# Designing a nanobody against ribosomal protein bL28

The surface this nanobody covers on bL28, a protein of the bacterial large ribosomal subunit, spans helices, a neighboring loop and the lysine-rich C-terminal tail. All structures here are modelled, and every effect on binding is judged from those models rather than measured.

Target sequence: MSKCEITGKGPVVKNLVSHSNIKTKSTAQPNVQKKRIFSRVLNSMVRLQIATSAIRDMEHVGGFDSYILNSDDAKMSKRALAVKARIRKKMSTVKK

Starting nanobody: QVQLVESGGGSVQAGGSLRLSCAASGSTLSIYYVGWFRQAPGKEREGVAALAWYIGDTYYADSVKGRFTVSLDNAKNTVYLQMNSLKPEDTALYYCAATLNFINDVLDPDEYGYWGQGTQVTVSA

The predicted pose of the binder on its target:
């Protein structure tokens, strides 16, 4: 099952109530895609599995680096955490 | 769009202290660095101190190391410059500035795109 590596968003179980009043379970799949995303801080592409909602959120905060730096570590995959750590390390090398 | 408003300037005797504030509003989640700069009459604007918004690293010009401290209050989106052991040479118009991009030199005013209007600091002998 696909899961967003930054937000942890994955399949959701919903209760559906039909006109016949029969409850059925369904799995709502988030729209998650493998994407190559440009990091301005790293000056390179990174590949992550990302929900389309997260892509929209990135655009609202001005890009990938700002987005991942503000994301909750507890929800992130190991790969996403490693990307965040690379970005933080690069930011620490800036000259005075 | 980021807006910056400085406050806390004033007159003080040499050896005294002041704390400057820089309140940021607007697209603050896009800020990478905030810097403090100063310009004395007849001189070029120079970098004083800077802070990396997301990682908390701080940077200081050699002339202020050990005397000035920059910090961030995330809840208020406000950057502070605590200035201790002030000297007459510290007299200047102080600005805060922000950049929404990764930059190479955090104390270079030319790398910053968003500026406050400035607050005057005057240190008398």
């Amino acid at each position: 099952m696909s899961k967003c590596e930054i937000t942890g968003k994955g399949p959701v179980v919903k209760n559906l109530v039909s006109h016949s009043n029969i409850k059925t379970k369904s799995t709502a799949q988030p729209n998650v895609q493998k994407k190559r995303i440009f990091s301005r801080v790293l000056n390179s592409m990174v590949r992550l599995q990302i929900a389309t909602s997260a892509i929209r959120d990135m655009e609202h905060v001005g890009g990938f680096d700002s987005y991942i730096l503000n994301s909750d570590d507890a929800k992130m995959s190991k790969r996403a955490l490693a990307v965040k750590a690379r970005i933080r390390k690069k930011m620490s090398t800036v000259k005075k | 769009q980021v807006q910056l408003v400085e406050s806390g300037g004033g007159s003080v005797q040499a050896g005294g202290s002041l704390r400057l504030s820089c309140a940021a509003s607007g697209s603050t989640l896009s800020i990478y660095y905030v810097g403090w700069f100063r310009q004395a009459p007849g001189k070029e604007r120079e970098g004083v101190a800077a802070l990396a918004w997301y990682i908390g690293d701080t940077y200081y010009a050699d002339s202020v190391k050990g005397r000035f401290t920059v910090s961030l209050d995330n809840a208020k989106n406000t950057v502070y410059l605590q200035m201790n052991s002030l000297k007459p040479e510290d007299t200047a118009l102080y600005y805060c500035a922000a950049t929404l991009n990764f930059i190479n030199d955090v104390l270079d005013p030319d790398e910053y795109g968003y500026w406050g209007q400035g607050t005057q600091v005057t240190v008398s002998a």

Numbering runs sequentially along each chain, not by an antibody scheme. At the start, the nanobody's CDR1 loop reaches target V41, V61, D65 and M91, CDR2 lies against target L69, N70, R88 and S92, and CDR3 stretches from target R40 to the tail, V94 to K96. Each candidate mutates the baseline, the best nanobody so far.

## 1. S30R+Y33Q

What does S30R+Y33Q do in CDR1?

The predicted effect is negative. Binder S30 and Y33 hydrogen-bond to the backbone of target V61 and M91, respectively, and Y33 also rests on target V94. The candidate cannot be placed reliably, perhaps because arginine is too long or glutamine cannot replace the ring. The baseline stays.

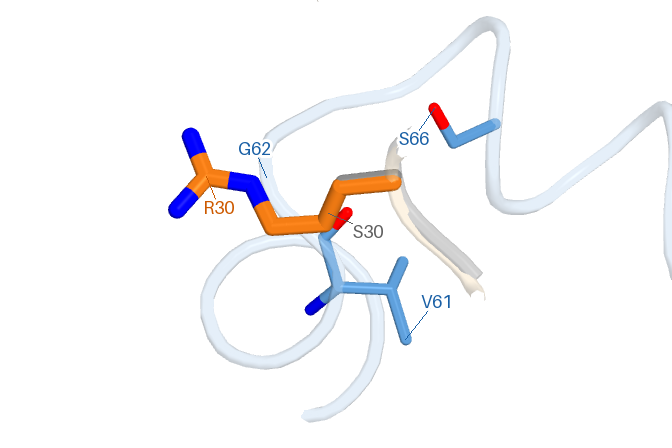
S30R is overlaid on the baseline pose near target V61, G62 and S66, with the old side chain gray, the new one orange and target residues blue. Throughout, dashed lines are the polar contacts of just the one model drawn; only those that persist from model to model count as bonds in the text.

## 2. Y54T+D108N

How does Y54T+D108N, in CDR2 and CDR3, compare?

Predicted binding is about the same. Binder T54 still touches target L69 but gives up tyrosine's hydrogen bonds to target N70 and R88, while position 108 makes no lasting contact either way. Elsewhere, binder Y32 gains a hydrogen bond to target D65, and binder D62 loses its salt bridge to target K96. Gains may offset losses, and neither mutation is kept.

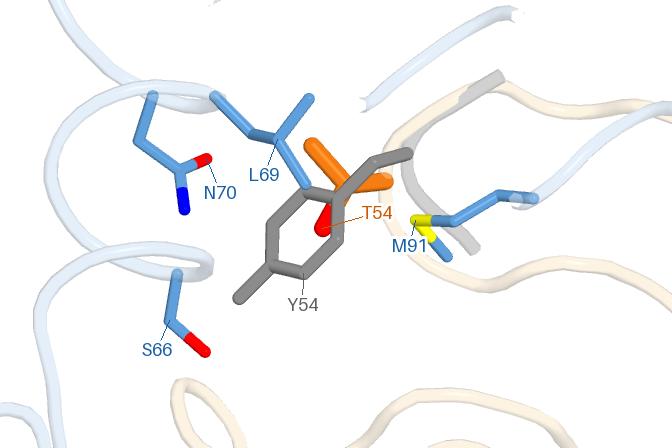
Y54T is shown with target S66, L69, N70 and M91.

## 3. Y32E+Y54D

What happens when Y32E+Y54D swaps two rings for acids?

The pair is expected to hurt, and no dependable complex emerges. Binder Y32 lies against target V41 and D65, so glutamate there could repel D65. Aspartate at 54 likewise seems a poor partner for the nonpolar target L69. Both are dropped.

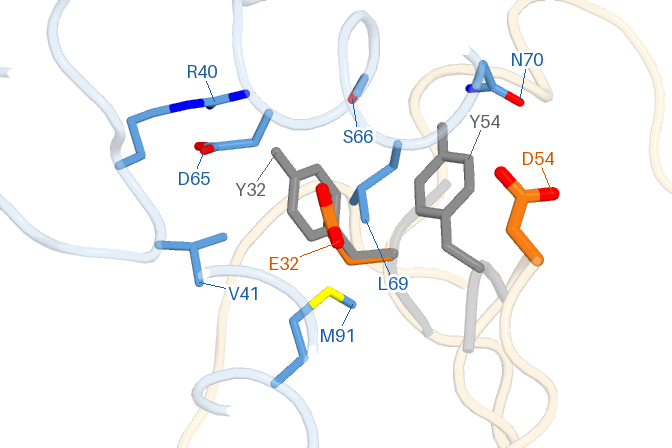
Y32E and Y54D are overlaid on the baseline pose near target V41, D65, L69 and N70.

## 4. Y32K+V106W+L107E

Where does Y32K+V106W+L107E rank?

It ranks lower and is set aside. On paper, binder K32 could pair with target D65 and binder E107 with target K96, yet the pose is uncertain. Losing the ring at 32 may outweigh such pairing, or tryptophan may not fit where binder V106 meets target V94 and K96.

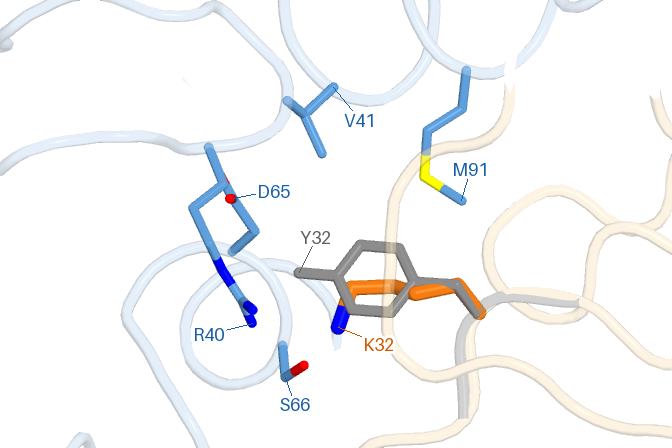
Y32K is overlaid on the baseline pose near target V41, D65 and M91.

## 5. Y32I+Y54T+D105H

What follows from Y32I+Y54T+D105H, one mutation per CDR?

Predicted binding is stronger, and all three enter the baseline. Binder I32 contacts target M91 in place of V41 and D65, and binder T54 keeps target L69. Binder D105 only grazed the tail, whereas H105 lies against target K95 and hydrogen-bonds to the K96 backbone. That closer fit is a plausible contributor, though no mutation is isolated.

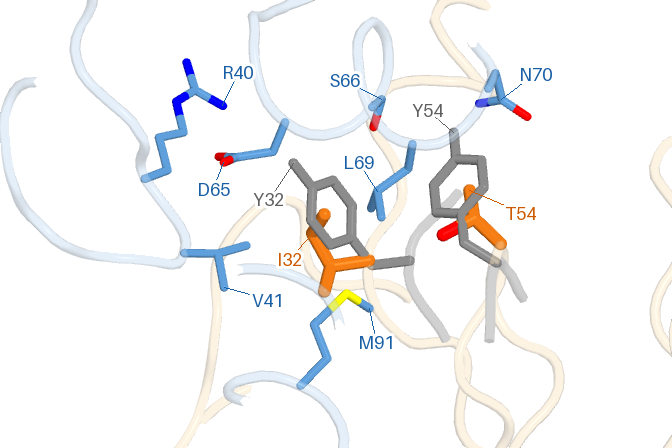
Y32I and Y54T are shown with target V41, D65, L69 and M91.

## 6. I32Y+I103V

How does I32Y+I103V, in CDR1 and CDR3, fare?

The predicted effect is strongly positive, and both are carried forward. Binder Y32 now spans target V41, D65 and M91 and hydrogen-bonds to D65, while position 103 just brushes target V94 before and after. The contacts point to tyrosine, whose ring covers nonpolar surface while its hydroxyl can serve the acid, but valine may contribute too.

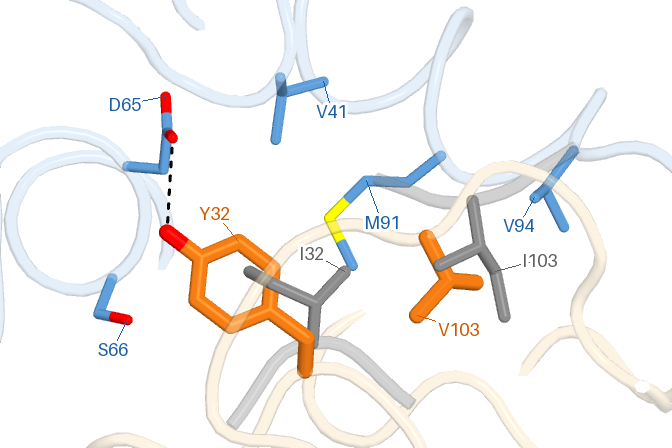
I32Y and I103V are shown with target V41, D65, M91 and V94.

## 7. F102R+L107V

What is the effect of F102R+L107V in CDR3?

Predicted binding is much weaker, with no trustworthy pose, so the baseline holds. Binder F102 nestles among target V41, K90, M91 and V94. Arginine would bring charge into this largely nonpolar site, beside a lysine. Valine at 107 may also fall short of target K96, which leucine reaches.

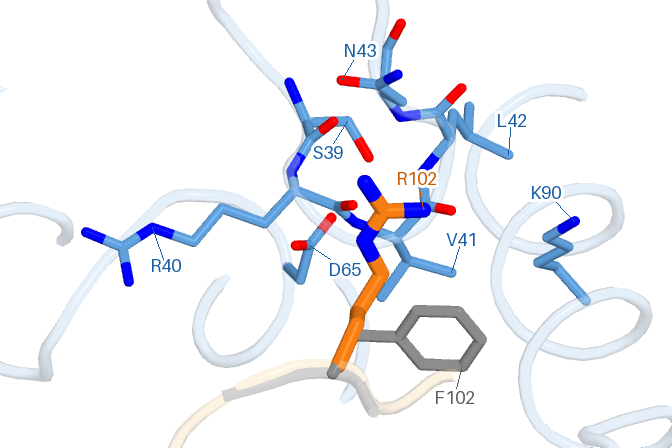
F102R is overlaid on the baseline pose near target R40, V41 and K90.

## 8. Y32H+I55W

What comes of Y32H+I55W in CDR1 and CDR2?

It ranks far lower and is discarded, its placement unresolved. Histidine may be too short to reproduce binder Y32's bond to target D65. Tryptophan could crowd the spot where binder I55 sits against target R88, M91 and S92.

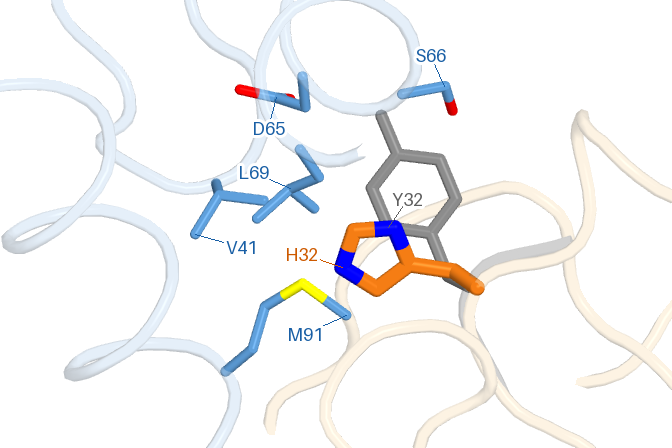
Y32H is overlaid on the baseline pose near target V41, D65 and M91.

## 9. I55F+F102W+V106I+L107S

How does the interface respond to I55F+F102W+V106I+L107S?

The set is predicted to impair binding severely and is not kept. Binder residues 55 and 102, on target M91, and 106, on target V94, all grow, while serine removes most of the side chain touching target K96. Crowding is plausible, but without a credible pose the cause stays open.

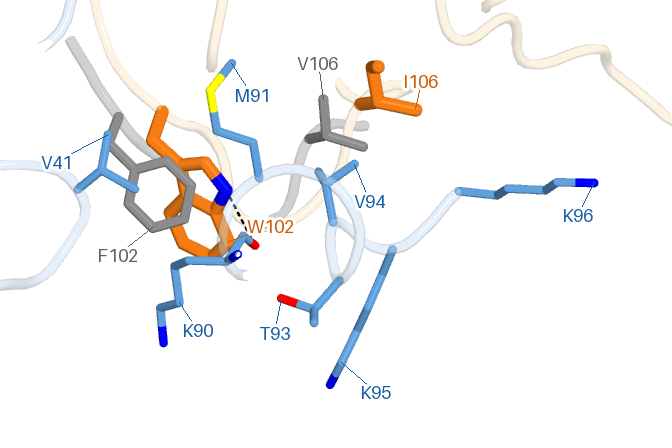
F102W and V106I are shown with target V41, M91, V94 and K95.

## 10. S30R+I55L+N104D+H105K

What does S30R+I55L+N104D+H105K do across the three CDRs?

It is expected to hurt badly, and the baseline remains. No clear pose forms. Lysine at binder 105 would face target K95 and K96, inviting repulsion. Arginine again replaces the small serine by target V61, leucine reshapes the contact with target M91, and position 104 had little contact to lose.

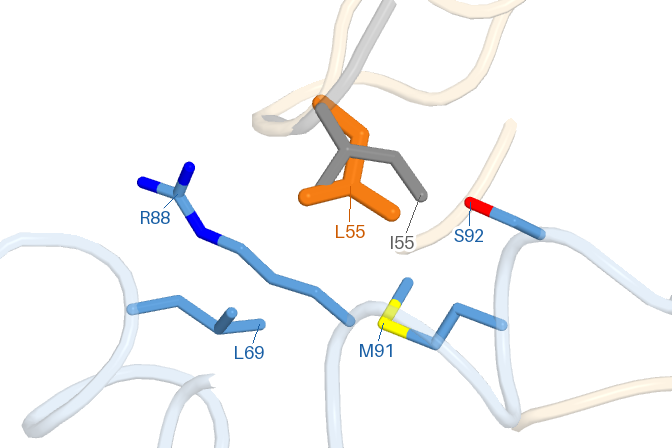
I55L is shown with target L69, R88, M91 and S92.

## 11. Y32F+T54I+H105Y+V106A

Where does Y32F+T54I+H105Y+V106A land?

It ranks far lower and is dropped. Binder F32 loses target D65 and M91, settling on R40 and V41, and binder I54 moves from target L69 to D65 and S66. Binder Y105 lets go of target K96, and A106 of target V94. Binder Y33 also loses target M91, suggesting that the whole nanobody has slipped.

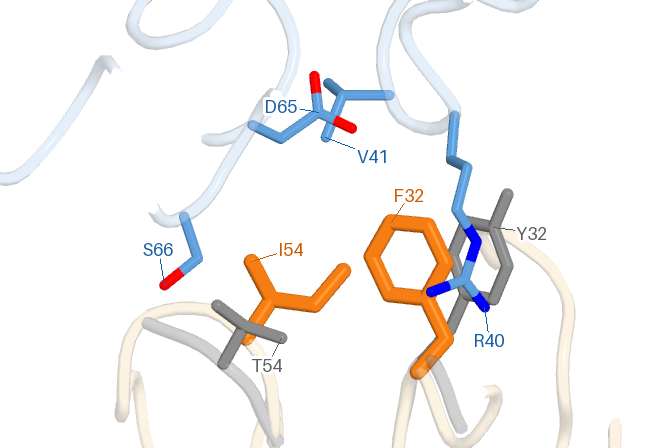
Y32F and T54I are shown with target R40, V41, D65 and S66, with the old binder overlaid on the new pose.

## 12. Y32F+H105Y

What about Y32F+H105Y alone?

The predicted effect is strongly negative, so neither is kept. Lacking the hydroxyl, binder F32 retains only target V41. Binder Y105 touches target K95 and K96 but misses histidine's hydrogen bond to the K96 backbone. The pair suffices for a large loss, possibly through these polar contacts, though their shares cannot be separated.

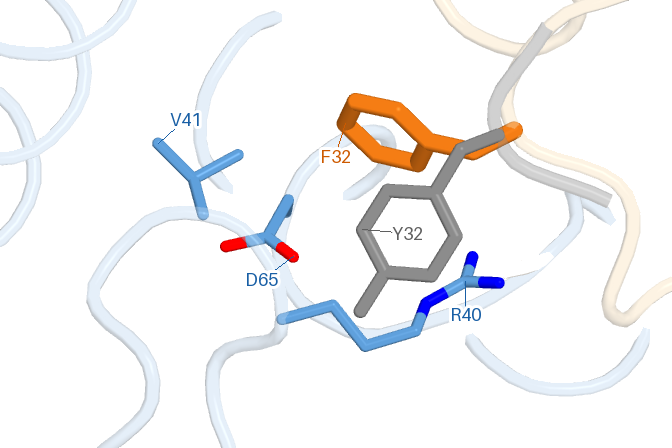
Y32F is shown with target R40, V41 and D65, with the old binder overlaid on the new pose.

## 13. Y32W+T54S+F102L

How does Y32W+T54S+F102L compare?

Predicted binding is far weaker and the pose indeterminate, leaving the baseline in place. Binder Y32 and F102 both cover target V41 and M91, so enlarging one and shrinking the other may spoil a shared fit. Serine also lacks the methyl group that could help binder T54 meet target L69.

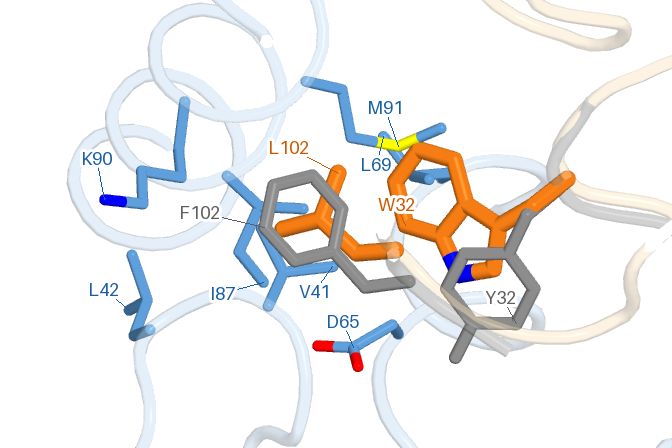
Y32W and F102L are overlaid on the baseline pose near target V41, D65, K90 and M91.

## 14. Y32A+Y33S

What does Y32A+Y33S do to CDR1?

It is predicted to impair binding greatly and is discarded. These binder tyrosines cover target V41, M91 and V94 and hydrogen-bond to target D65 and the M91 backbone. Small side chains probably cannot reach that far, consistent with the lack of a convincing complex.

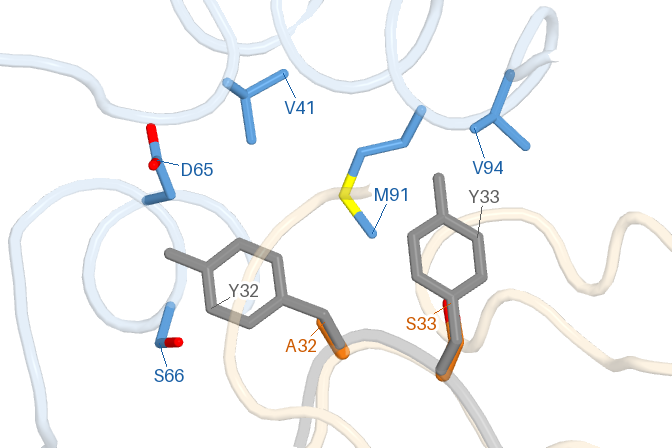
Y32A and Y33S are overlaid on the baseline pose near target V41, D65, M91 and V94.

## 15. A52G+D57S+Y59S+D110N

What results from A52G+D57S+Y59S+D110N, mostly in CDR2?

The set is expected to help, and all four join the baseline. Binder S57 touches target S92 without aspartate's hydrogen bond, and S59 gives up tyrosine's hold on target M91, S92 and V94. Positions 52 and 110 make no stable contact. Binder I55 gains target L69 and binder L29 a bond to target S66, so smaller residues may let the loops reseat, but the contacts do not clearly explain the gain.

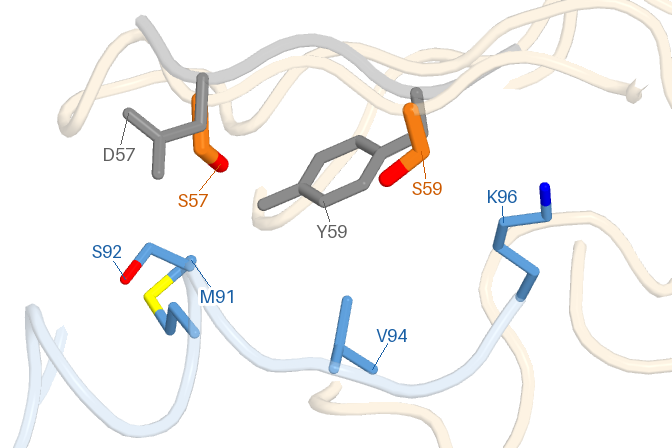
D57S and Y59S are shown with target M91, S92, V94 and K96.

## 16. S57Y+S59K

What is the effect of S57Y+S59K in CDR2?

The candidate ranks much lower and is not kept. Binder Y57 adds target V94 to its S92 contact, and binder K59 presses against target K96, a like charge. Meanwhile binder T54 and I55 both lose target L69. The added bulk may lever CDR2 off that helix.

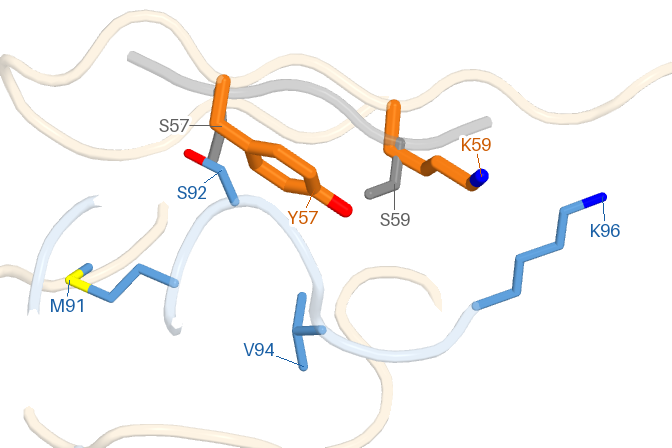
S57Y and S59K are shown with target S92, V94 and K96.

## 17. S30L+Y32W+Y33L+N101S

How does S30L+Y32W+Y33L+N101S, mostly in CDR1, fare?

Predicted binding is much weaker, with no settled pose, and the baseline stands. The CDR1 mutations remove hydroxyls from residues that hydrogen-bond to target V61, D65 and M91, which extra nonpolar surface may not replace. Binder N101 only skims target R40, making it a less likely cause.

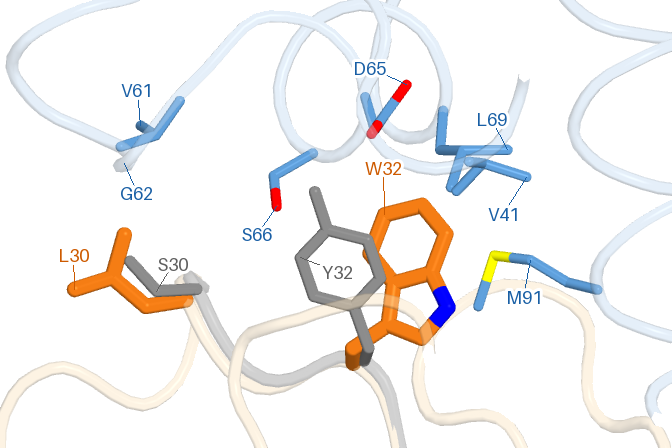
S30L and Y32W are overlaid on the baseline pose near target V41, V61, D65 and M91.

## 18. S57P+H105T

What follows from S57P+H105T in CDR2 and CDR3?

The pair is expected to hurt considerably and is dropped. Proline could distort the binder's backbone beside target S92, while threonine offers less surface than histidine to target K95 and K96. The candidate's placement is too doubtful to tell which matters.

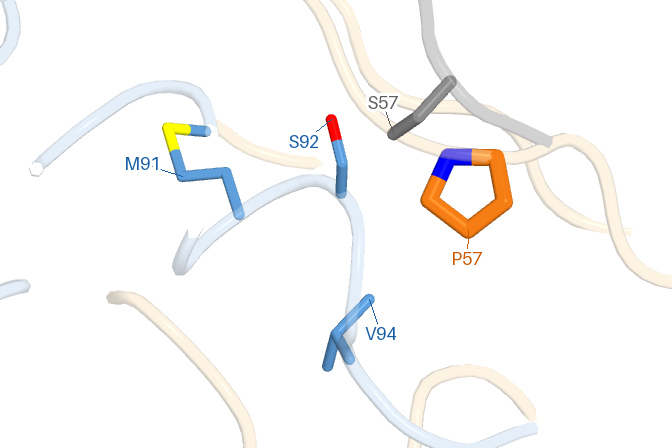
S57P is shown with target M91, S92 and V94.

## 19. L29M+Y32V+H105S

Where does L29M+Y32V+H105S rank?

It ranks far lower, has no reliable pose and is not kept. Methionine changes the shape that binder L29 presents to target V61. Valine cannot supply tyrosine's bond to target D65, and serine probably covers less of target K95 and K96.

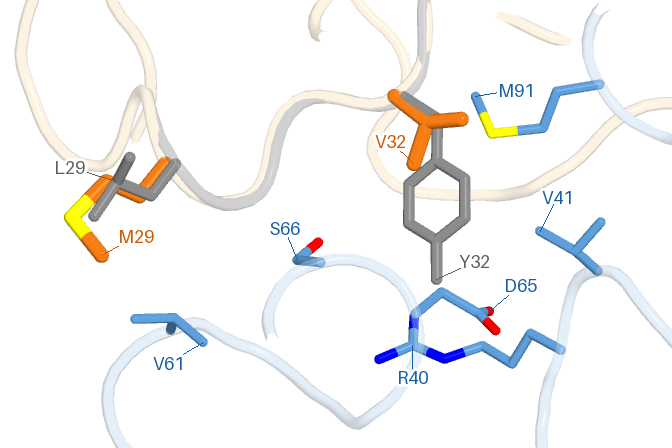
L29M and Y32V are overlaid on the baseline pose near target V41, V61, D65 and M91.

## What the predictions favor

The best design is candidate 15, which carries A52G+Y54T+D57S+Y59S+I103V+D105H+D110N. It ranks far higher than the start, and its interface is modelled with confidence.

Final nanobody: QVQLVESGGGSVQAGGSLRLSCAASGSTLSIYYVGWFRQAPGKEREGVAALGWTIGSTSYADSVKGRFTVSLDNAKNTVYLQMNSLKPEDTALYYCAATLNFVNHVLDPNEYGYWGQGTQVTVSA

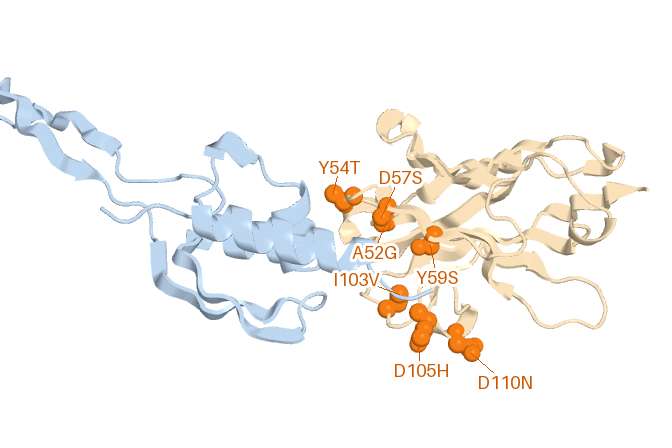
The final complex is shown with the target pale blue, the binder pale orange and side chains that differ from the start as orange spheres.

Since mutations always came in groups, preferences at single positions are inferences. The predictions favor aromatic rings around target V41, M91 and V94: binder F102, Y33 with its bond to the M91 backbone, and Y32 with its bond to target D65. Isoleucine at 32 appears in one improved candidate, but restoring tyrosine alongside I103V ranks far higher.

Along the helices, they favor binder L29 and a small, polar S30 by target V61, compact T54 and I55 on target L69, and serines at 57 and 59. At the tail, they favor binder H105, V106 and L107 lying along target V94 to K96, supported by the framework's D62 salt bridge to target K96.

The changes to avoid, judging by the lower-ranked candidates, are charge at binder 32 or 102, loss of the CDR1 hydroxyls, extra bulk at 30, 55, 57 or 106, and new lysines facing the target's lysine-rich tail.